Mutating an antibody Fv against a tick CUB domain-containing protein

The target is a CUB domain-containing protein from Ixodidae.

Target sequence: MEFITTPRFPDDYPPNTDCVWIIEPDVWGTQVKLNFSSFSLEDNCSVDWLDVKSGSNGLAPSVNHYCGQRNPSTLIGTAFMLIFHSDSVGSAKGFNISISAVGLGE

Starting Fv, numbered sequentially along each chain: VH: QVQLQQSAAELARPGASVKMSCKASGYTFTDYFMHWIKQRPGQGLEWIGYIDPDNGETEYNQKFRDKTTLTADKSSSTAYMQLSSLTSEDSAVYYCARHSPIFVELDYWGQGTLVTVSA VL: QAVVTQESALTTSPGETVTLTCRSSTGAVTYSDDVNWVQEKPDHLFTGLIGGTSYRIPGVPARFSGSLIGDKAALTITGAQTEDEAIYFCALWHNLQFVFGGGTKLTVL

A model of the two together, with the target as the first chain:
């Protein structure tokens, strides 16, 4: 089981930060599951956000854009690109996302 | 610094073909997608298509698919667009624009290549 | 094919906040449209401002911000300056296709 967090988690995330994660399954043909165990960003969705793209490159569409205090639902897909952005002001606890494989046993 | 340097203006007759270039510098050419955009006076912008310079894969606006061919040369960091069977409707300024490997964003644009088609 | 609609012209004054909008004929604009905003200054000088709906491209002044407002994408200029007089295009990215709006001419007096 792997985890992705904002920097300094569980302390408040730093200002002016950009992070990118590319998440692909270890085993070809399986899926990955993203579970949000903690999620708290500043409420302004234009300045602090987590964008989730369905794919692993710049052509991939944005499928979810998260901000604020609402907990995201679990996501399942073949690949994800996660992009975190914070601006110069405002902060919150950030997020902790657990990553696990779904599907193929043998 | 990132630069997209486009080739000089073209004067052509109807029925001819022209091939223009977009030379990239200041970044790794094969890490970014390259788009082409048409601007006619008073008609705004029309998206033509893109190329992935790393593998040569392309996508076209269907309006331009029979009109245009996009290619790229990794060794010279240069993208090319060829326009065929020119008509007066092809008279425009043509731009290349760079697309990030992370976001869908057209961050840097070339200066444009003017194509004039006249009898 | 989608038709992307923008205000044809807007006038503002230095120091004011102005919002440009971008609407799609096919329905509400969402983050999945990965909206781009591009500035055209005289002599065909194009510069990207916003990608991915709200991501300000590095080097773009902080007064520019991208967002969704209701069913539309929006470019907000907070504290407009005289050098912001330009034509602003939005573009939607969907199914590996860009569709550009008609552009908004912003006058700053």
């Amino acid at each position: 089981m792997e985890f992705i967090t904002t920097p300094r988690f569980p302390d408040d995330y730093p200002p002016n930060t950009d992070c990118v994660w590319i998440i692909e399954p270890d085993v070809w043909g399986t899926q990955v599951k993203l579970n949000f165990s903690s999620f708290s960003l500043e409420d302004n969705c234009s300045v602090d956000w987590l964008d989730v793209k369905s794919g692993s490159n710049g052509l991939a569409p944005s499928v979810n854009h998260y901000c604020g205090q609402r907990n995201p639902s679990t996501l399942i897909g073949t690949a994800f690109m996660l992009i975190f952005h914070s601006d110069s002001v405002g902060s919150a606890k950030g997020f902790n996302i657990s990553i696990s494989a779904v599907g193929l046993g043998e | 610094q990132v630069q997209l340097q486009q080739s000089a203006a073209e004067l052509a007759r109807p029925g001819a073909s022209v091939k223009m270039s977009c030379k990239a510098s200041g970044y790794t050419f094969t890490d970014y997608f390259m788009h082409w955009i048409k601007q006619r006076p008073g008609q705004g912008l029309e998206w033509i298509g893109y190329i992935d310079p790393d593998n040569g894969e392309t996508e076209y606006n269907q309006k331009f698919r029979d009109k245009t061919t996009l290619t790229a040369d990794k060794s010279s960091s240069t993208a090319y667009m060829q326009l065929s069977s020119l008509t007066s409707e092809d008279s425009a300024v043509y731009y290349c624009a760079r697309h990030s490997p992370i976001f869908v964003e057209l961050d840097y644009w070339g200066q444009g290549t003017l194509v004039t088609v006249s009898a | 094919q989608a038709v992307v609609t923008q205000e044809s012209a807007l006038t503002t004054s230095p120091g004011e906040t102005v919002t440009l909008t971008c609407r799609s004929s096919t329905g509400a604009v969402t983050y999945s449209d990965d909206v781009n905003w591009v500035q055209e200054k005289p002599d065909h000088l194009f510069t990207g401002l916003i990608g991915g709906t709200s991501y300000r491209i590095p080097g773009v002044p902080a007064r520019f911000s991208g967002s969704l407002i209701g069913d539309k994408a929006a470019l907000t200029i907070t504290g407009a300056q005289t050098e912001d007089e330009a034509i602003y295009f939005c573009a939607l990215w969907h199914n590996l296709q860009f569709v550009f709006g008609g552009g908004t001419k912003l006058t700053v007096l």

All structures here are computed rather than measured, as is every judgment that a mutation strengthens, weakens or preserves binding.

The first variant changes heavy-chain CDR-H3: H to F at position 99, S to I at 100 and F to Y at 103. Predicted affinity decreases sharply. In the starting design, heavy-chain H99 hydrogen-bonds to the backbone of target G58, S100 grazes that glycine, and F103 rests against target W49 and I83. Phenylalanine cannot make histidine's bond, but the variant cannot be placed reliably on the target, so the cause is uncertain.

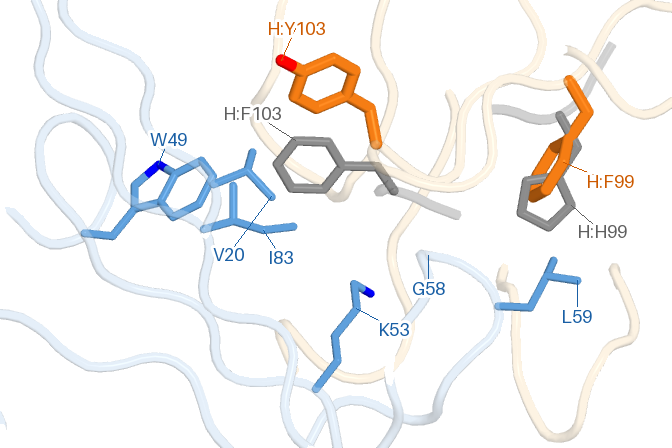
Heavy-chain F103Y and H99F near target W49, G58 and I83, with old side chains gray, new ones orange and target residues blue. These views use one predicted model apiece and draw its polar contacts as dashes; only those that persist from model to model count as bonds in the text.

Next come heavy-chain Y to I at position 50 and H to N at 99, with light-chain Y to D at 31. This is a far poorer predicted binder than the starting design. Three rings disappear, which had met target L59, G58 and H65 respectively. Lost surface contact may matter, though no dependable model shows what replaces it.

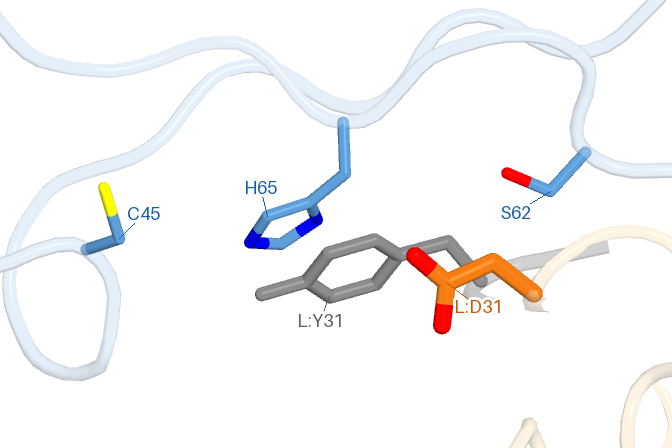
Light-chain Y31D with target C45, S62 and H65.

Heavy-chain F to L at position 33, alone, causes a large fall in predicted affinity. This CDR-H1 phenylalanine covers target G58 and L59, and with leucine the binding arrangement becomes uncertain. Both side chains are hydrophobic, which suggests that the ring's breadth and flatness matter too.

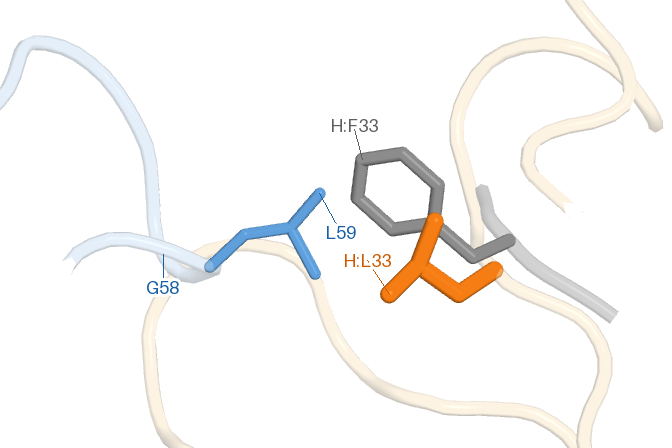
Heavy-chain F33L with target G58 and L59.

With light-chain Y to H at position 31, predicted affinity drops steeply. The CDR-L1 tyrosine lies against target H65, whereas the histidine variant has no convincing placement. A smaller, more polar ring appears to be a poor substitute.

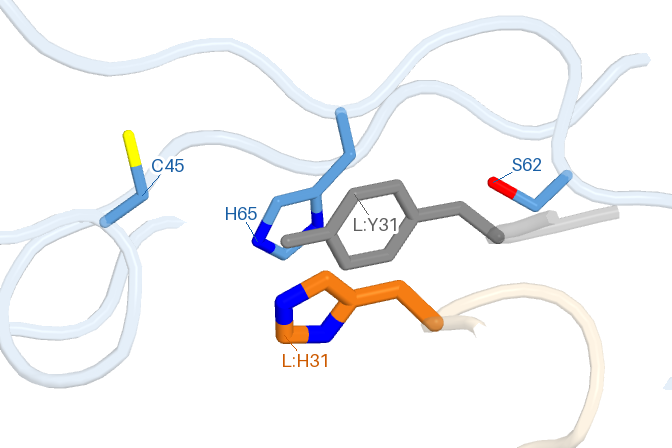
Light-chain Y31H with target C45, S62 and H65.

Another variant combines heavy-chain H to T at position 99 and F to Y at 103 with light-chain Y to F at 31. Predicted affinity increases, making this the best design so far. Heavy-chain T99 gives up the bond to target G58 and only brushes L59. Heavy-chain Y103 keeps target W49 and I83, and its hydroxyl allows a hydrogen bond to D18. Light-chain F31 touches target C45 and S46 as well as H65.

The Fv also shifts. Heavy-chain H35 and V104 reach target L59, while heavy-chain F33 leaves target G58 and heavy-chain I102 loses a backbone bond to target K53. Light-chain S32 now bonds to the side chain of target S62 instead of its backbone. All three mutations carry forward, with no way to divide the credit.

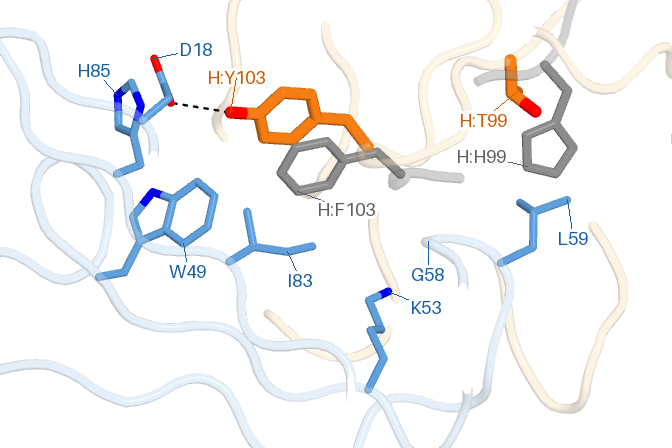
Heavy-chain F103Y and H99T with target D18, W49, G58, L59 and I83.

Onto this design go heavy-chain H to Y at position 35 and I to L at 102, and light-chain S to G at 54. The result is a much poorer predicted binder, with no trustworthy placement. Heavy-chain H35 had touched target L59, and I102 had sat on the hydrophobic strand residues V20, M81 and I83 of the target. Light-chain S54 had touched target S46 and bonded to its backbone. Crowding, altered branching or a lost hydroxyl could each contribute.

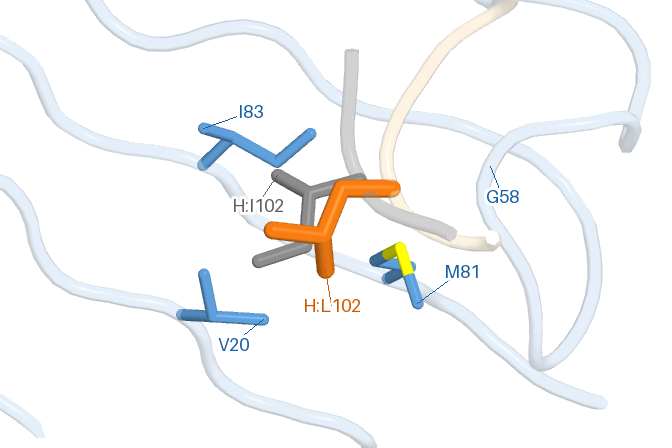
Heavy-chain I102L with target V20, G58, M81 and I83.

Light-chain Y to R at position 55 increases predicted affinity and joins the best design so far. Neither side chain has a persistent target contact at this CDR-L2 position. Elsewhere, heavy-chain H35 loses target L59, and heavy-chain Y103 loses target D18 and W49. The contacts do not explain the gain.

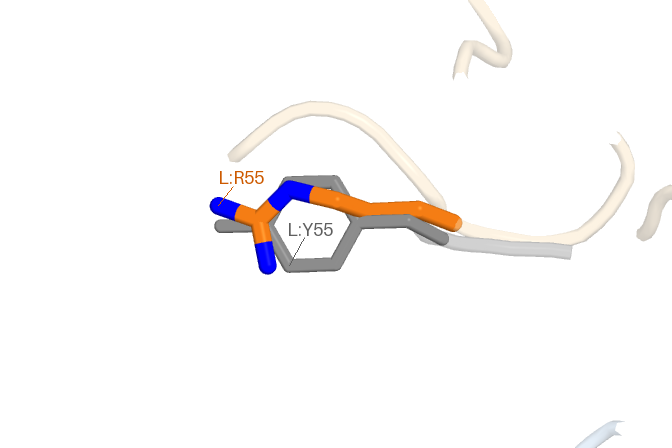
Light-chain Y55R, with no target residue close enough to draw.

The following variant has heavy-chain Y to P at position 50 and P to N at 101, plus light-chain D to F at 34. Predicted affinity decreases greatly. Heavy-chain position 50 still touches target L59, and 101 keeps its backbone-to-backbone hydrogen bond with target G58. Light-chain D34 had formed a salt bridge with target K53, despite the like charge of target D51 nearby; phenylalanine merely leans on both. Covering charges with a nonpolar ring may be costly, as may moving prolines. A new salt bridge from light-chain R55 to target D18 does not compensate.

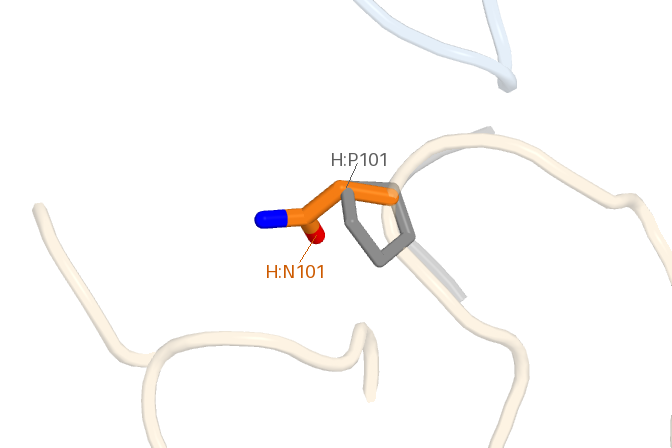
Heavy-chain P101N, with no target residue close enough to draw.

Heavy-chain T to S at position 99 leaves predicted affinity essentially unchanged, and threonine stays. Both residues only skim target L59, so the extra methyl group seems to matter little.

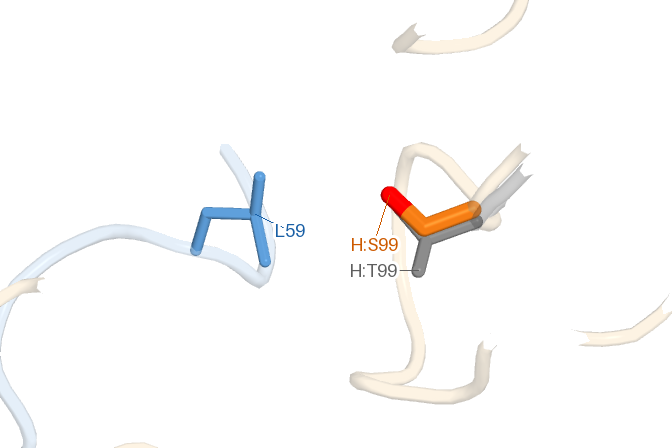
Heavy-chain T99S with target L59.

Heavy-chain F to Q at position 33 and P to L at 101, together with light-chain L to D at 96, give a far poorer predicted binder. Heavy-chain position 33 keeps target L59 but loses N57, while the backbone bond from 101 to target G58 survives. In CDR-L3, light-chain L96 had nestled against target P61; aspartate makes only glancing contact with it and L59. A charge probably suits this nonpolar patch badly, although its effect is not isolated.

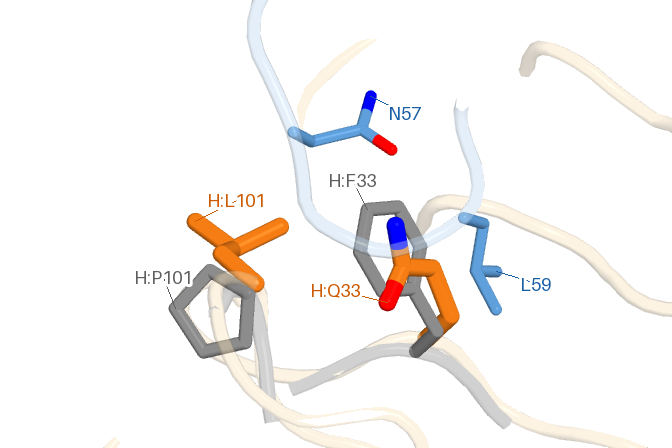
Heavy-chain P101L and F33Q with target N57 and L59.

Predicted affinity decreases when heavy-chain Y to L at position 50 accompanies light-chain S to A at 32 and L to I at 96. Heavy-chain L50 scarcely reaches target L59, which the tyrosine had pressed against. Light-chain A32 lacks the hydroxyl that bonded to target S62, while I96 retains target P61. The two weakened contacts are plausible causes.

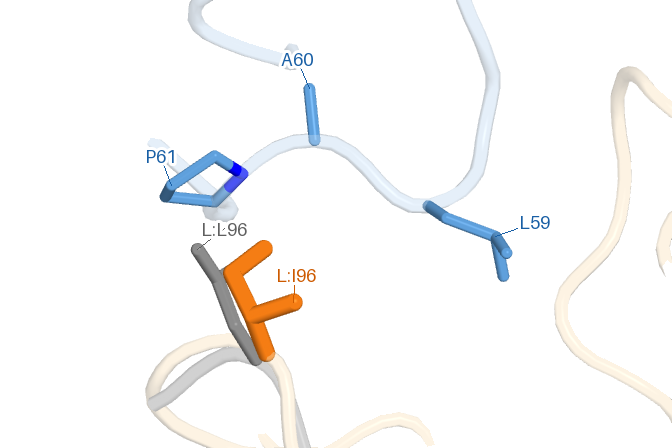
Light-chain L96I with target L59, A60 and P61.

Light-chain F to N at position 31 makes a poorer predicted binder. Asparagine keeps target H65 but loses C45 and S46. Heavy-chain H35 regains target L59, while heavy-chain Y103 loses target I83. As with histidine earlier, a smaller polar side chain seems unable to replace a six-membered ring.

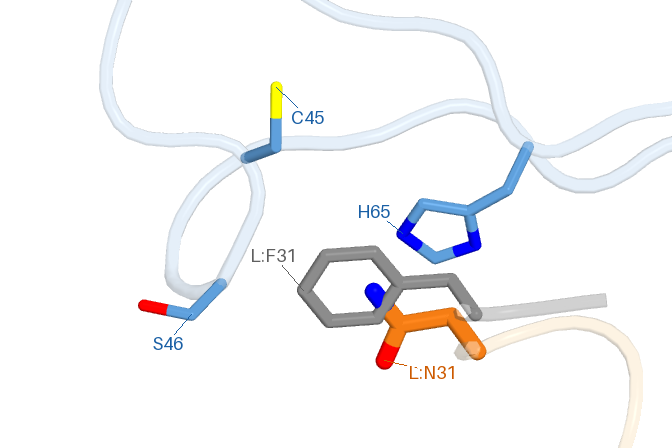
Light-chain F31N with target C45, S46 and H65.

Heavy-chain Y to L at position 50 and I to H at 102 are then combined with light-chain F to L at 31. Predicted affinity falls substantially. Heavy-chain L50 touches target L59, and H102 still meets target V20 and I83, but brings polarity to a hydrophobic surface. Light-chain L31 trades target C45, S46 and H65 for N64. The Fv shifts, and heavy-chain F33 loses target N57, so the damage may be spread across the interface.

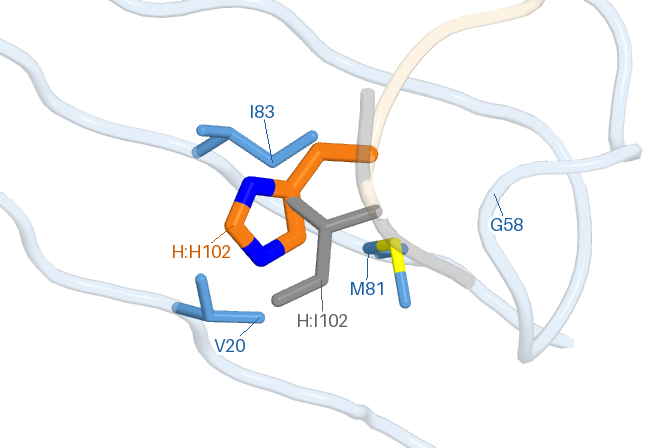
Heavy-chain I102H with target V20, G58, M81 and I83.

A further variant carries heavy-chain F to Y at position 33 and V to S at 104, with light-chain D to T at 34. It is a much poorer predicted binder. Heavy-chain Y33 keeps target L59 but not N57, and S104 exchanges contact with L59 for a bond to the target G58 backbone. Light-chain T34 cannot form the salt bridge to target K53. Heavy-chain I102 also loses target I83, and light-chain S32 its bond to target S62. The new hydrogen bond apparently cannot repay these losses.

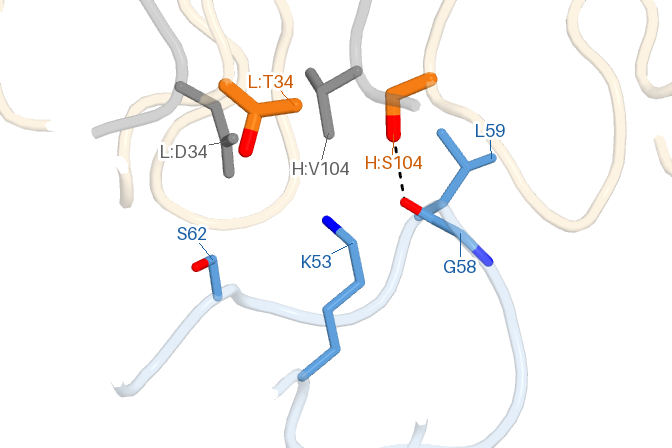
Heavy-chain V104S and light-chain D34T with target K53, G58, L59 and S62.

With light-chain S to R at position 54, predicted affinity decreases. Arginine preserves the contact with target S46 and adds a hydrogen bond to its backbone, so the contacts do not account for the decline.

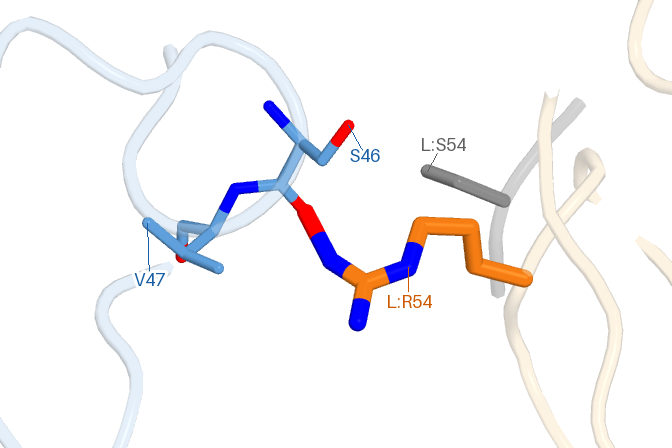
Light-chain S54R with target S46 and V47.

The best design overall is a far better predicted binder than the start, with a confidently modelled interface. It carries heavy-chain T99 and Y103 and light-chain F31 and R55.

Final sequence: VH: QVQLQQSAAELARPGASVKMSCKASGYTFTDYFMHWIKQRPGQGLEWIGYIDPDNGETEYNQKFRDKTTLTADKSSSTAYMQLSSLTSEDSAVYYCARTSPIYVELDYWGQGTLVTVSA VL: QAVVTQESALTTSPGETVTLTCRSSTGAVTFSDDVNWVQEKPDHLFTGLIGGTSRRIPGVPARFSGSLIGDKAALTITGAQTEDEAIYFCALWHNLQFVFGGGTKLTVL

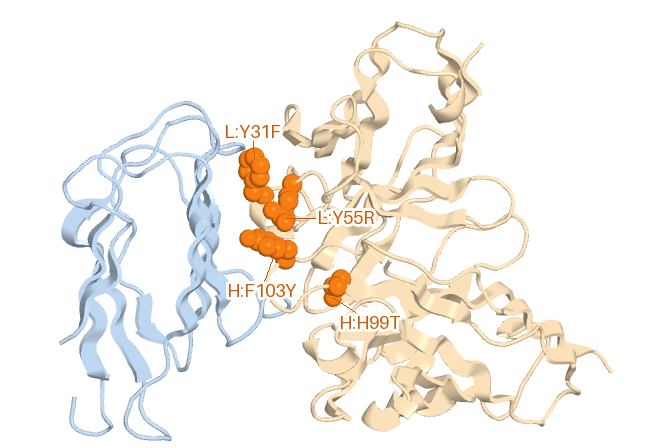
The final complex, with the target pale blue, the binder pale orange and side chains that differ from the start as orange spheres.

The predictions favor a largely hydrophobic grip around target L59, supplied by heavy-chain F33, Y50 and V104 and light-chain W93. Light-chain W93 and heavy-chain P101 also hydrogen-bond to the backbone of that target loop. They favor nonpolar bulk on target V20 and I83, from heavy-chain I102 and Y103, and on target P61, from light-chain L96. On the light chain they prefer phenylalanine at 31 for target C45, S46 and H65, a hydroxyl at 32 for target S62, and an acid at 34 for target K53. Light-chain R55 helps for reasons unseen, and heavy-chain position 99 accepts threonine or serine.

The clearest things to avoid, each tested alone, are leucine at heavy-chain 33, histidine or asparagine at light-chain 31, and arginine at light-chain 54. The other preferences rest on modelled contacts or grouped mutations and are less certain.